# Mutating a minibinder against CadR

The binder covers a mostly helical surface of CadR, a bacterial cadmium-sensing regulator. One part of that surface presents a phenylalanine beside two arginines, another a leucine among polar neighbours, and a third a pair of histidines. All the binding effects and structures described here come from a model that predicts structure, not from experiments.

The CadR sequence: MRRNPMRIGQLAQSVGVDTQTIRFYERQGLLPPPGRQENGYRVYTEKHVERLAFIRRCRILDLSLAEIHELKRYQDDPHQSCTAVNALLDDHISHVRSQITALQALEKQLVSLRARCNDDREVEACGVLAGISEGSMHQQ

The starting binder, 66 residues long, which meets CadR with two helices: MSKDLEYVLKQFAGTTAGFGPLFAQLIKELKEGGTDEVKSDFRFAMNQYKDFAEKTFPEIERLLNE

This is the structural model for those sequences.
Amino acid sequence: MRRNPMRIGQLAQSVGVDTQTIRFYERQGLLPPPGRQENGYRVYTEKHVERLAFIRRCRILDLSLAEIHELKRYQDDPHQSCTAVNALLDDHISHVRSQITALQALEKQLVSLRARCNDDREVEACGVLAGISEGSMHQQ
Amino acid sequence: MSKDLEYVLKQFAGTTAGFGPLFAQLIKELKEGGTDEVKSDFRFAMNQYKDFAEKTFPEIERLLNE
């Protein structure tokens, strides 16, 4: 069964990423290098489509390039234990939870800062600007 | 060191390590008579690194201060 070769523009359209992103992933070693035709231009295959779609899904999940490199290694060797893949995902979930906690703390700080000014004042009399200048907004 | 700090620093180190060889390759291509495509790829890689740093550095700073 023969695969139809693609140029970089066709690959980009097929997966919904731009050509600069494809070349970036190639240079990062995340996407295998393309084949070359006799005239020297790049040709891509269905394997490139599959790998690029995988990378895109990982980025949507906010996985780092380092994490995608690790997952790619396991994708290339399907007989490896899933223990390391599960640990990678557990660490990522734990990190996402930490980010949520940090954003909740930030929300509390902003609410506290906003509560310092309840009327329409001039900027010099603004409790919000005074609180930022003093660095005391964390203590309420 | 906290588990969260260790995780973030590991991701920072691993991701940054990938940019070193990438920039070295682009620098070599520029020295060999870089095309407009090579210059465009260099700018794109610079922006990817900048965006990564802008997302990651504040989190590292917060965790270092805990």

Each trial mutates the template, meaning the best design so far, and is compared with it. Mutations are always in the binder, and target residues are marked as CadR's.

Trial 1. Q: Glu29Leu + Glu59Arg replaces a glutamate salt-bridged to CadR's Arg27 and another resting against its His95 and Gln99. Would the complex be more or less stable?
A: Far less stable, by prediction. The binder has no reliable placement, so new contacts cannot be read. Leucine cannot pair with arginine's charge, which may contribute, but the two mutations are not tested separately.

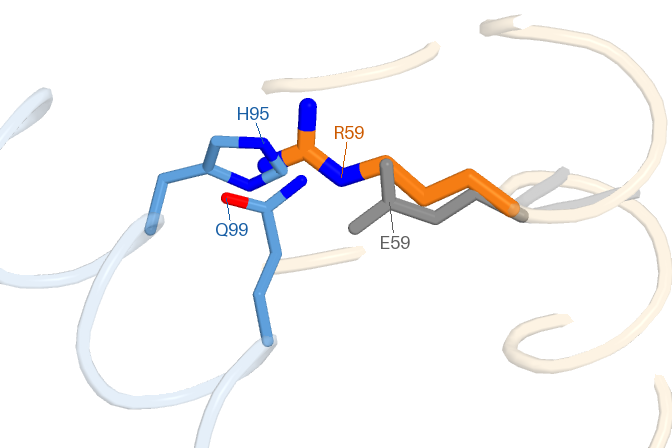
Glu59Arg is overlaid on the template's pose near CadR's His95 and Gln99, with the old side chain gray, the new one orange and target residues blue. Each close-up shows one of several predicted models, with close polar atoms joined by dashes; the text goes by what most predictions agree on, which may be fewer bonds.

Trial 2. Q: Tyr7Leu + Asp41Tyr removes a tyrosine that hydrogen-bonds to CadR's Glu67 and His92 and lies against its Asp91 and His95, plus an aspartate salt-bridged to its Arg23 and Arg27. Does this favour binding or disfavour it?
A: It strongly disfavours predicted binding, and no trustworthy arrangement emerges. Leucine lacks the ring and hydroxyl, and tyrosine lacks the negative charge; either loss could be responsible.

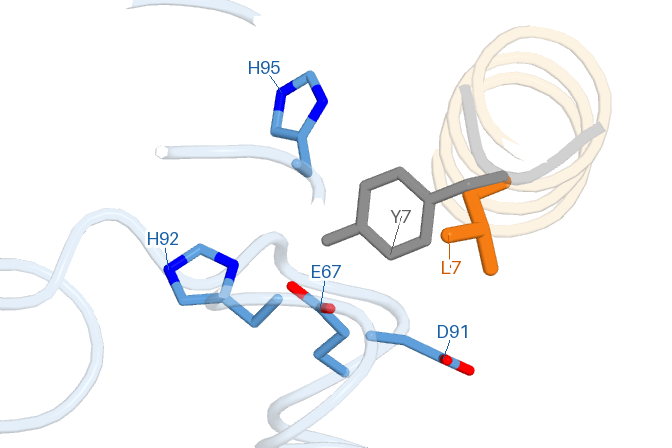
Tyr7Leu is overlaid on the template's pose beside CadR's Glu67, Asp91, His92 and His95.

Trial 3. Q: Tyr7Gln + Lys55Ala changes the same tyrosine, along with a lysine salt-bridged to CadR's Asp62. Would I regret ordering it?
A: Probably; predicted binding gets worse, and the binder's position becomes uncertain. Glutamine can hydrogen-bond but may be a poor substitute for a broad ring, though removing the lysine's charge could also explain the result.

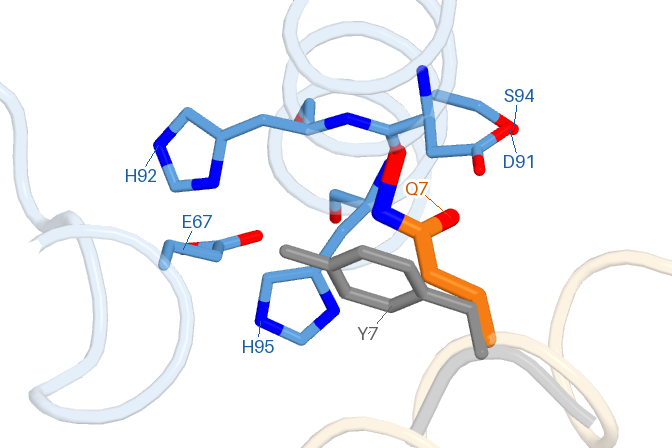
Tyr7Gln is shown with CadR's Glu67, Asp91, His92 and His95.

Trial 4. Q: Phe44Met replaces a ring nestled against CadR's Gln20, Thr21 and Phe24. Would the complex gain or lose stability?
A: It is predicted to lose a great deal, with no dependable binding geometry left. Methionine is also hydrophobic, so this spot probably needs the flat, rigid shape of an aromatic ring.

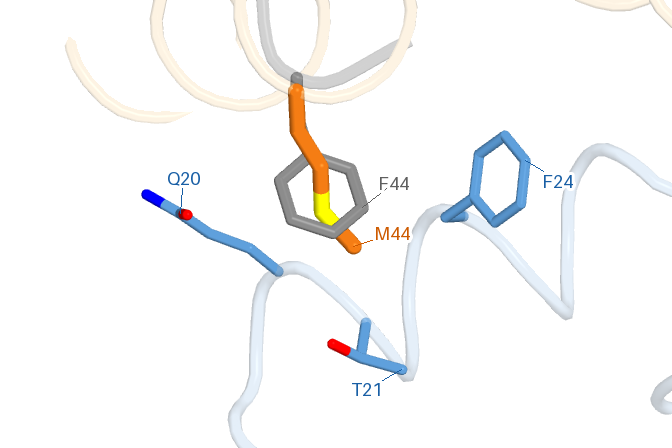
Phe44Met is shown with CadR's Gln20, Thr21 and Phe24.

Trial 5. Q: Gln48Met alters a residue one turn further along the second helix, also touching CadR's Phe24. Does it favour binding or disfavour it?
A: Neither, it seems from the prediction, so the template stays. Methionine touches the same ring, while the binder's Arg62 loses contact with CadR's Ala102. Similar reach may matter more here than polarity.

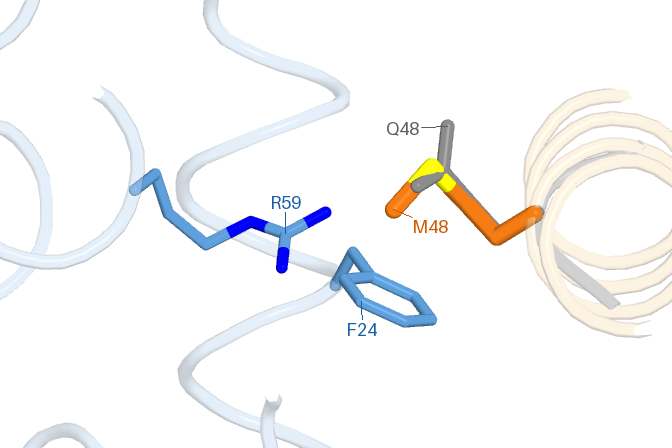
Gln48Met is shown with CadR's Phe24 and Arg59.

Trial 6. Q: Leu26Asp + Glu37Arg changes a leucine lying against CadR's Arg27 and a glutamate that touches its Arg23 and pairs with its Arg42. Is this an order I'd regret?
A: Probably; computed binding is much worse, and the binder cannot be placed with confidence. An arginine among CadR's arginines may be repelled, and aspartate gives up leucine's nonpolar surface, but their shares of the damage are unknown.

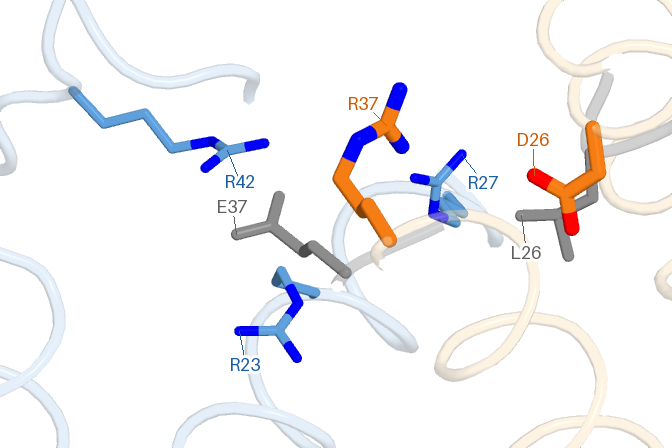
Leu26Asp + Glu37Arg is overlaid on the template's pose near CadR's Arg23, Arg27 and Arg42.

Trial 7. Q: Asp4Glu + Gly18Leu, both in the first helix, replaces an aspartate hydrogen-bonded to CadR's Ser98 and a glycine that only grazes its Gln28. Would the complex be more or less stable?
A: More stable, as modelled, and this becomes the template. Glu4 hydrogen-bonds to CadR's His95 and touches its Ser98, while Leu18 reaches its Leu65 and His69. The binder's Thr15 and Leu22 lose contact with CadR's Leu65 and Gln28, respectively. Added hydrophobic packing and better helix-forming residues are plausible reasons, though neither mutation can be credited alone.

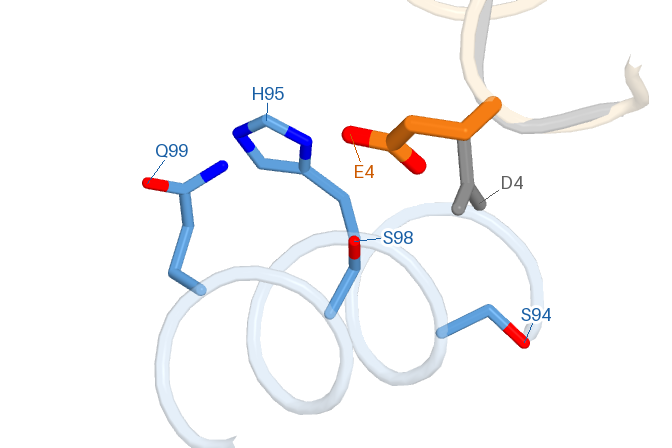
Asp4Glu is shown with CadR's Ser94, His95, Ser98 and Gln99.

Trial 8. Q: Glu37Leu + Asp41Trp replaces two acids that between them form salt bridges with CadR's Arg23, Arg27 and Arg42. Does that help binding or hinder it?
A: It greatly hinders predicted binding, leaving no credible placement. The arginines probably miss their charged partners, and tryptophan may also be too bulky.

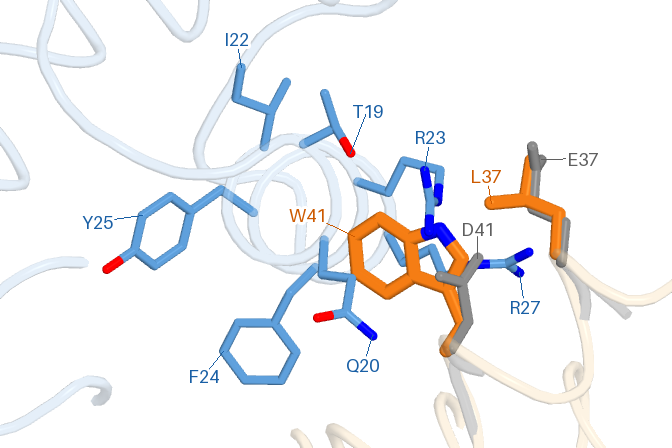
Glu37Leu + Asp41Trp is overlaid on the template's pose near CadR's Gln20, Arg23, Phe24 and Arg27.

Trial 9. Q: Leu22Ala shortens a first-helix side chain that leans on CadR's Phe24 and Arg27. Would I regret ordering it?
A: No, predicted binding improves, and the mutation joins the template. Alanine touches CadR's Arg27 and Gln28. The binder's Thr15 regains CadR's Leu65 and hydrogen-bonds to the backbone of its Ala66, and the binder's Leu18 reaches CadR's Gln28, although the salt bridge to CadR's Arg42 disappears. A smaller side chain may let the helix settle more snugly.

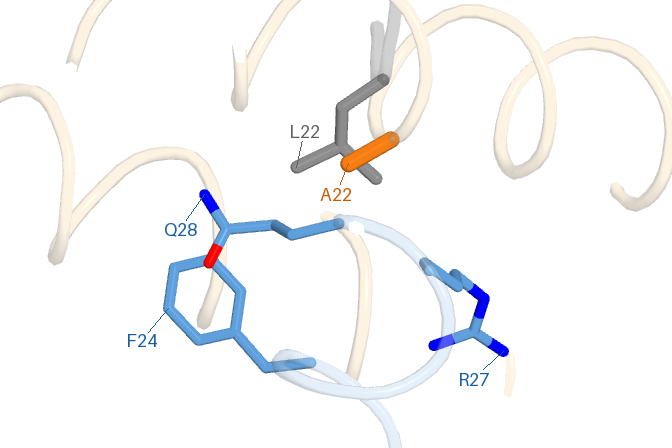
Leu22Ala is shown with CadR's Phe24, Arg27 and Gln28.

Trial 10. Q: Glu4Ser + Ala22Leu replaces the glutamate hydrogen-bonded to CadR's His95 and the alanine against its Arg27 and Gln28. What happens to the stability of the complex?
A: It falls sharply in the prediction. Serine hydrogen-bonds to CadR's Ser98, and leucine returns to its Phe24 and Arg27. The binder's Thr15, Leu18 and Gln25 lose their respective contacts with CadR's Ala66, Gln28 and Arg27. Given trial 9, leucine probably props the helix away, though serine may cost something too.

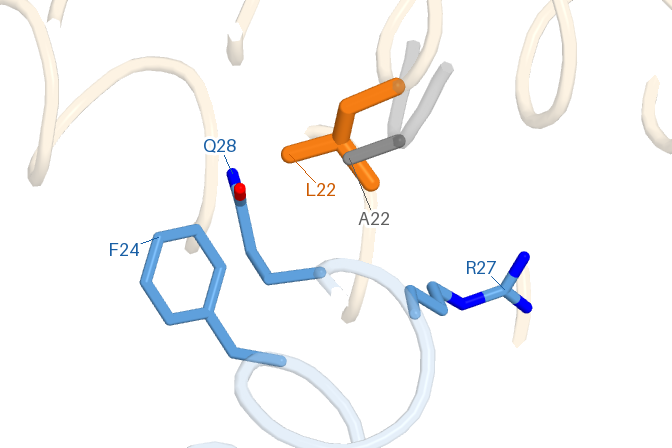
Ala22Leu is shown with CadR's Phe24, Arg27 and Gln28.

Trial 11. Q: Gly14Asn + Phe19Met changes a glycine that brushes CadR's Ala66 and a ring set against its Phe24. Is binding favoured or disfavoured?
A: Disfavoured, according to the model. Both new residues keep those contacts, and the binder's Leu18 gains CadR's Ala66. However, the binder's Thr15 lets go of CadR's Leu65 and Ala66, and the binder's Tyr7 stops packing against CadR's His92. Either mutation might shift how the first helix sits.

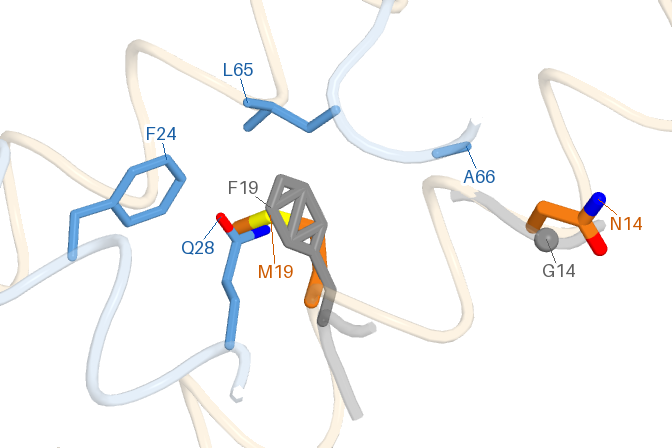
Gly14Asn + Phe19Met is shown with CadR's Phe24, Gln28, Leu65 and Ala66.

Trial 12. Q: Asp41Glu lengthens the acid that hydrogen-bonds to CadR's Gln20 and pairs with its Arg23 and Arg27. Would I be sorry to have ordered it?
A: Probably; binding is expected to weaken. Both salt bridges survive, and the binder's Gln25 gains a hydrogen bond to CadR's Arg27, but the bond to its Gln20 goes. The binder's Glu37 and Ala22 also lose CadR's Arg23 and Gln28, respectively. Length apparently matters here as well as charge.

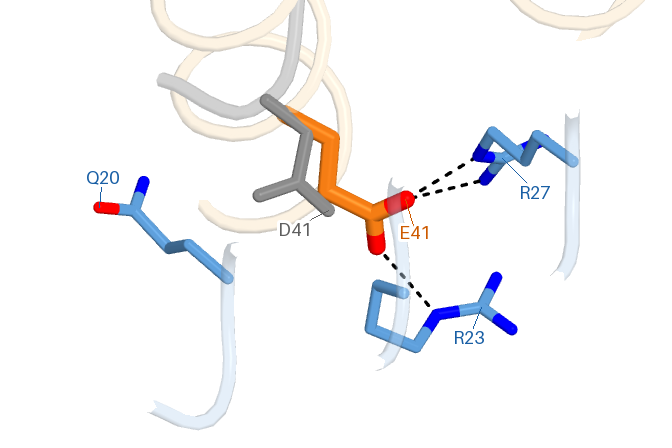
Asp41Glu is shown with CadR's Gln20, Arg23 and Arg27.

Trial 13. Q: Thr15Ile + Ala22Trp replaces a threonine that touches CadR's Leu65 and bonds to its Ala66 backbone, and the alanine beside its Arg27 and Gln28. Would the complex be more or less stable?
A: Much less stable, as computed, with no convincing bound arrangement. Isoleucine has no hydroxyl for that hydrogen bond, and tryptophan may crowd a spot where alanine outperforms leucine. Either could be the cause.

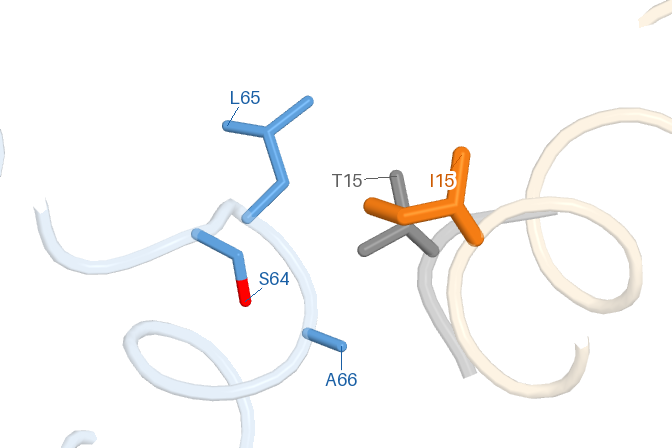
Thr15Ile is shown with CadR's Ser64, Leu65 and Ala66.

Trial 14. Q: Thr15Asp puts an acid in place of that threonine, next to CadR's Leu65 and Ala66. Does it favour binding or disfavour it?
A: Neither, by prediction, and the template keeps threonine. Aspartate hydrogen-bonds to the backbone of both residues, while the binder's Ala22 trades CadR's Gln28 for its Phe24. The extra bond may simply offset the packing that threonine supplies.

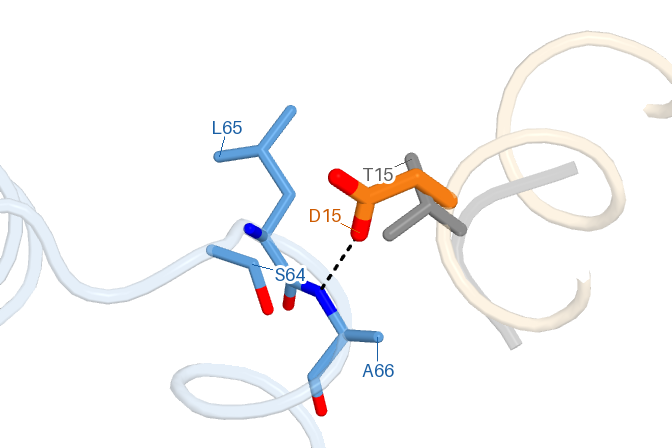
Thr15Asp is shown with CadR's Ser64, Leu65 and Ala66.

Trial 15. Q: Pro21Lys + Glu59Met replaces a proline that scarcely meets CadR's Arg27 and a glutamate now only skimming its His95 and Gln99. Would I regret this order?
A: No, modelled binding improves, and both mutations enter the template. Lysine rests on CadR's Gln28, which the binder's Ala22 releases, and methionine lies against CadR's His95 and Gln99. Two marginal contacts become fuller ones, and removing proline may steady the first helix, but the contributions cannot be separated.

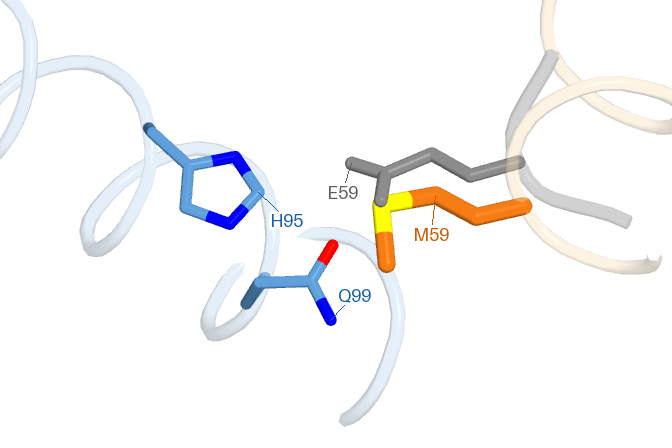
Glu59Met is shown with CadR's His95 and Gln99.

Trial 16. Q: Ala13Val + Thr15Asp changes an alanine with no lasting target contact and the threonine at CadR's Leu65 and Ala66. Would the complex gain or lose stability?
A: It gains predicted stability, and the pair is carried forward. Aspartate bonds to the backbone of both CadR residues and also packs against that leucine, while valine makes no steady contact. The binder's Gln11 gains packing with CadR's Ser64; the binder's Phe19 and Ala22 lose CadR's Leu65 and Arg27, respectively. Thr15Asp alone is neutral on an earlier template, and the contacts do not clearly explain the difference.

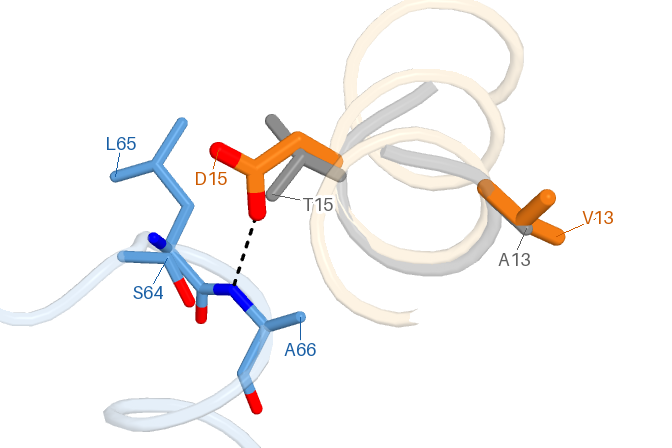
Ala13Val + Thr15Asp is shown with CadR's Ser64, Leu65 and Ala66.

Trial 17. Q: Phe19Gly removes the first helix's ring against CadR's Phe24. Does that favour binding or disfavour it?
A: It disfavours predicted binding, so the template stands. Glycine only grazes CadR's Gln28, and the binder's Gln11 loses its packing against CadR's Ser64. Lost aromatic contact and a floppier helix are both likely reasons.

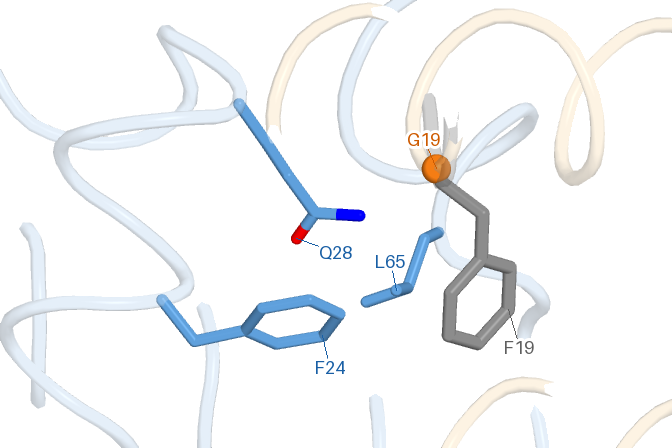
Phe19Gly is shown with CadR's Phe24, Gln28 and Leu65.

The best design overall comes from trial 16 and carries Asp4Glu + Ala13Val + Thr15Asp + Gly18Leu + Pro21Lys + Leu22Ala + Glu59Met. It is predicted to bind far better than the starting binder, with a confidently modelled interface.

Its sequence: MSKELEYVLKQFVGDTALFGKAFAQLIKELKEGGTDEVKSDFRFAMNQYKDFAEKTFPMIERLLNE

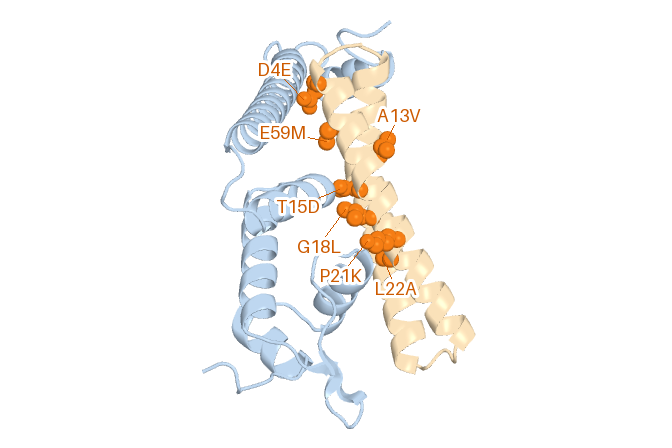
The final complex is shown with CadR pale blue, the binder pale orange and the side chains that differ from the start as orange spheres.

So what does CadR want from a binder? Around its Phe24, the predictions favour aromatic rings at binder positions 44 and 19, each supported by a single mutation. Facing its Arg23 and Arg27, they favour acids: aspartate at 41, where even glutamate does worse, and probably glutamates at 29 and 37, which are changed only in pairs. Paired trials also suggest keeping the binder's Tyr7 against CadR's Glu67 and histidines, Leu26 against its Arg27, and Lys55 opposite its Asp62.

Along the first helix, the predictions favour a small alanine at binder position 22 and appear to favour a side chain at 15 that can hydrogen-bond to CadR's backbone. The binder's Glu4, Leu18, Lys21 and Met59 add packing, though each arrives with a second mutation, and position 48 accepts glutamine or methionine. The changes to avoid are those that accompany weaker predicted binding: stripping the aromatic rings, adding bulk at 22, and replacing the acids that face CadR's arginines with nonpolar or positive side chains.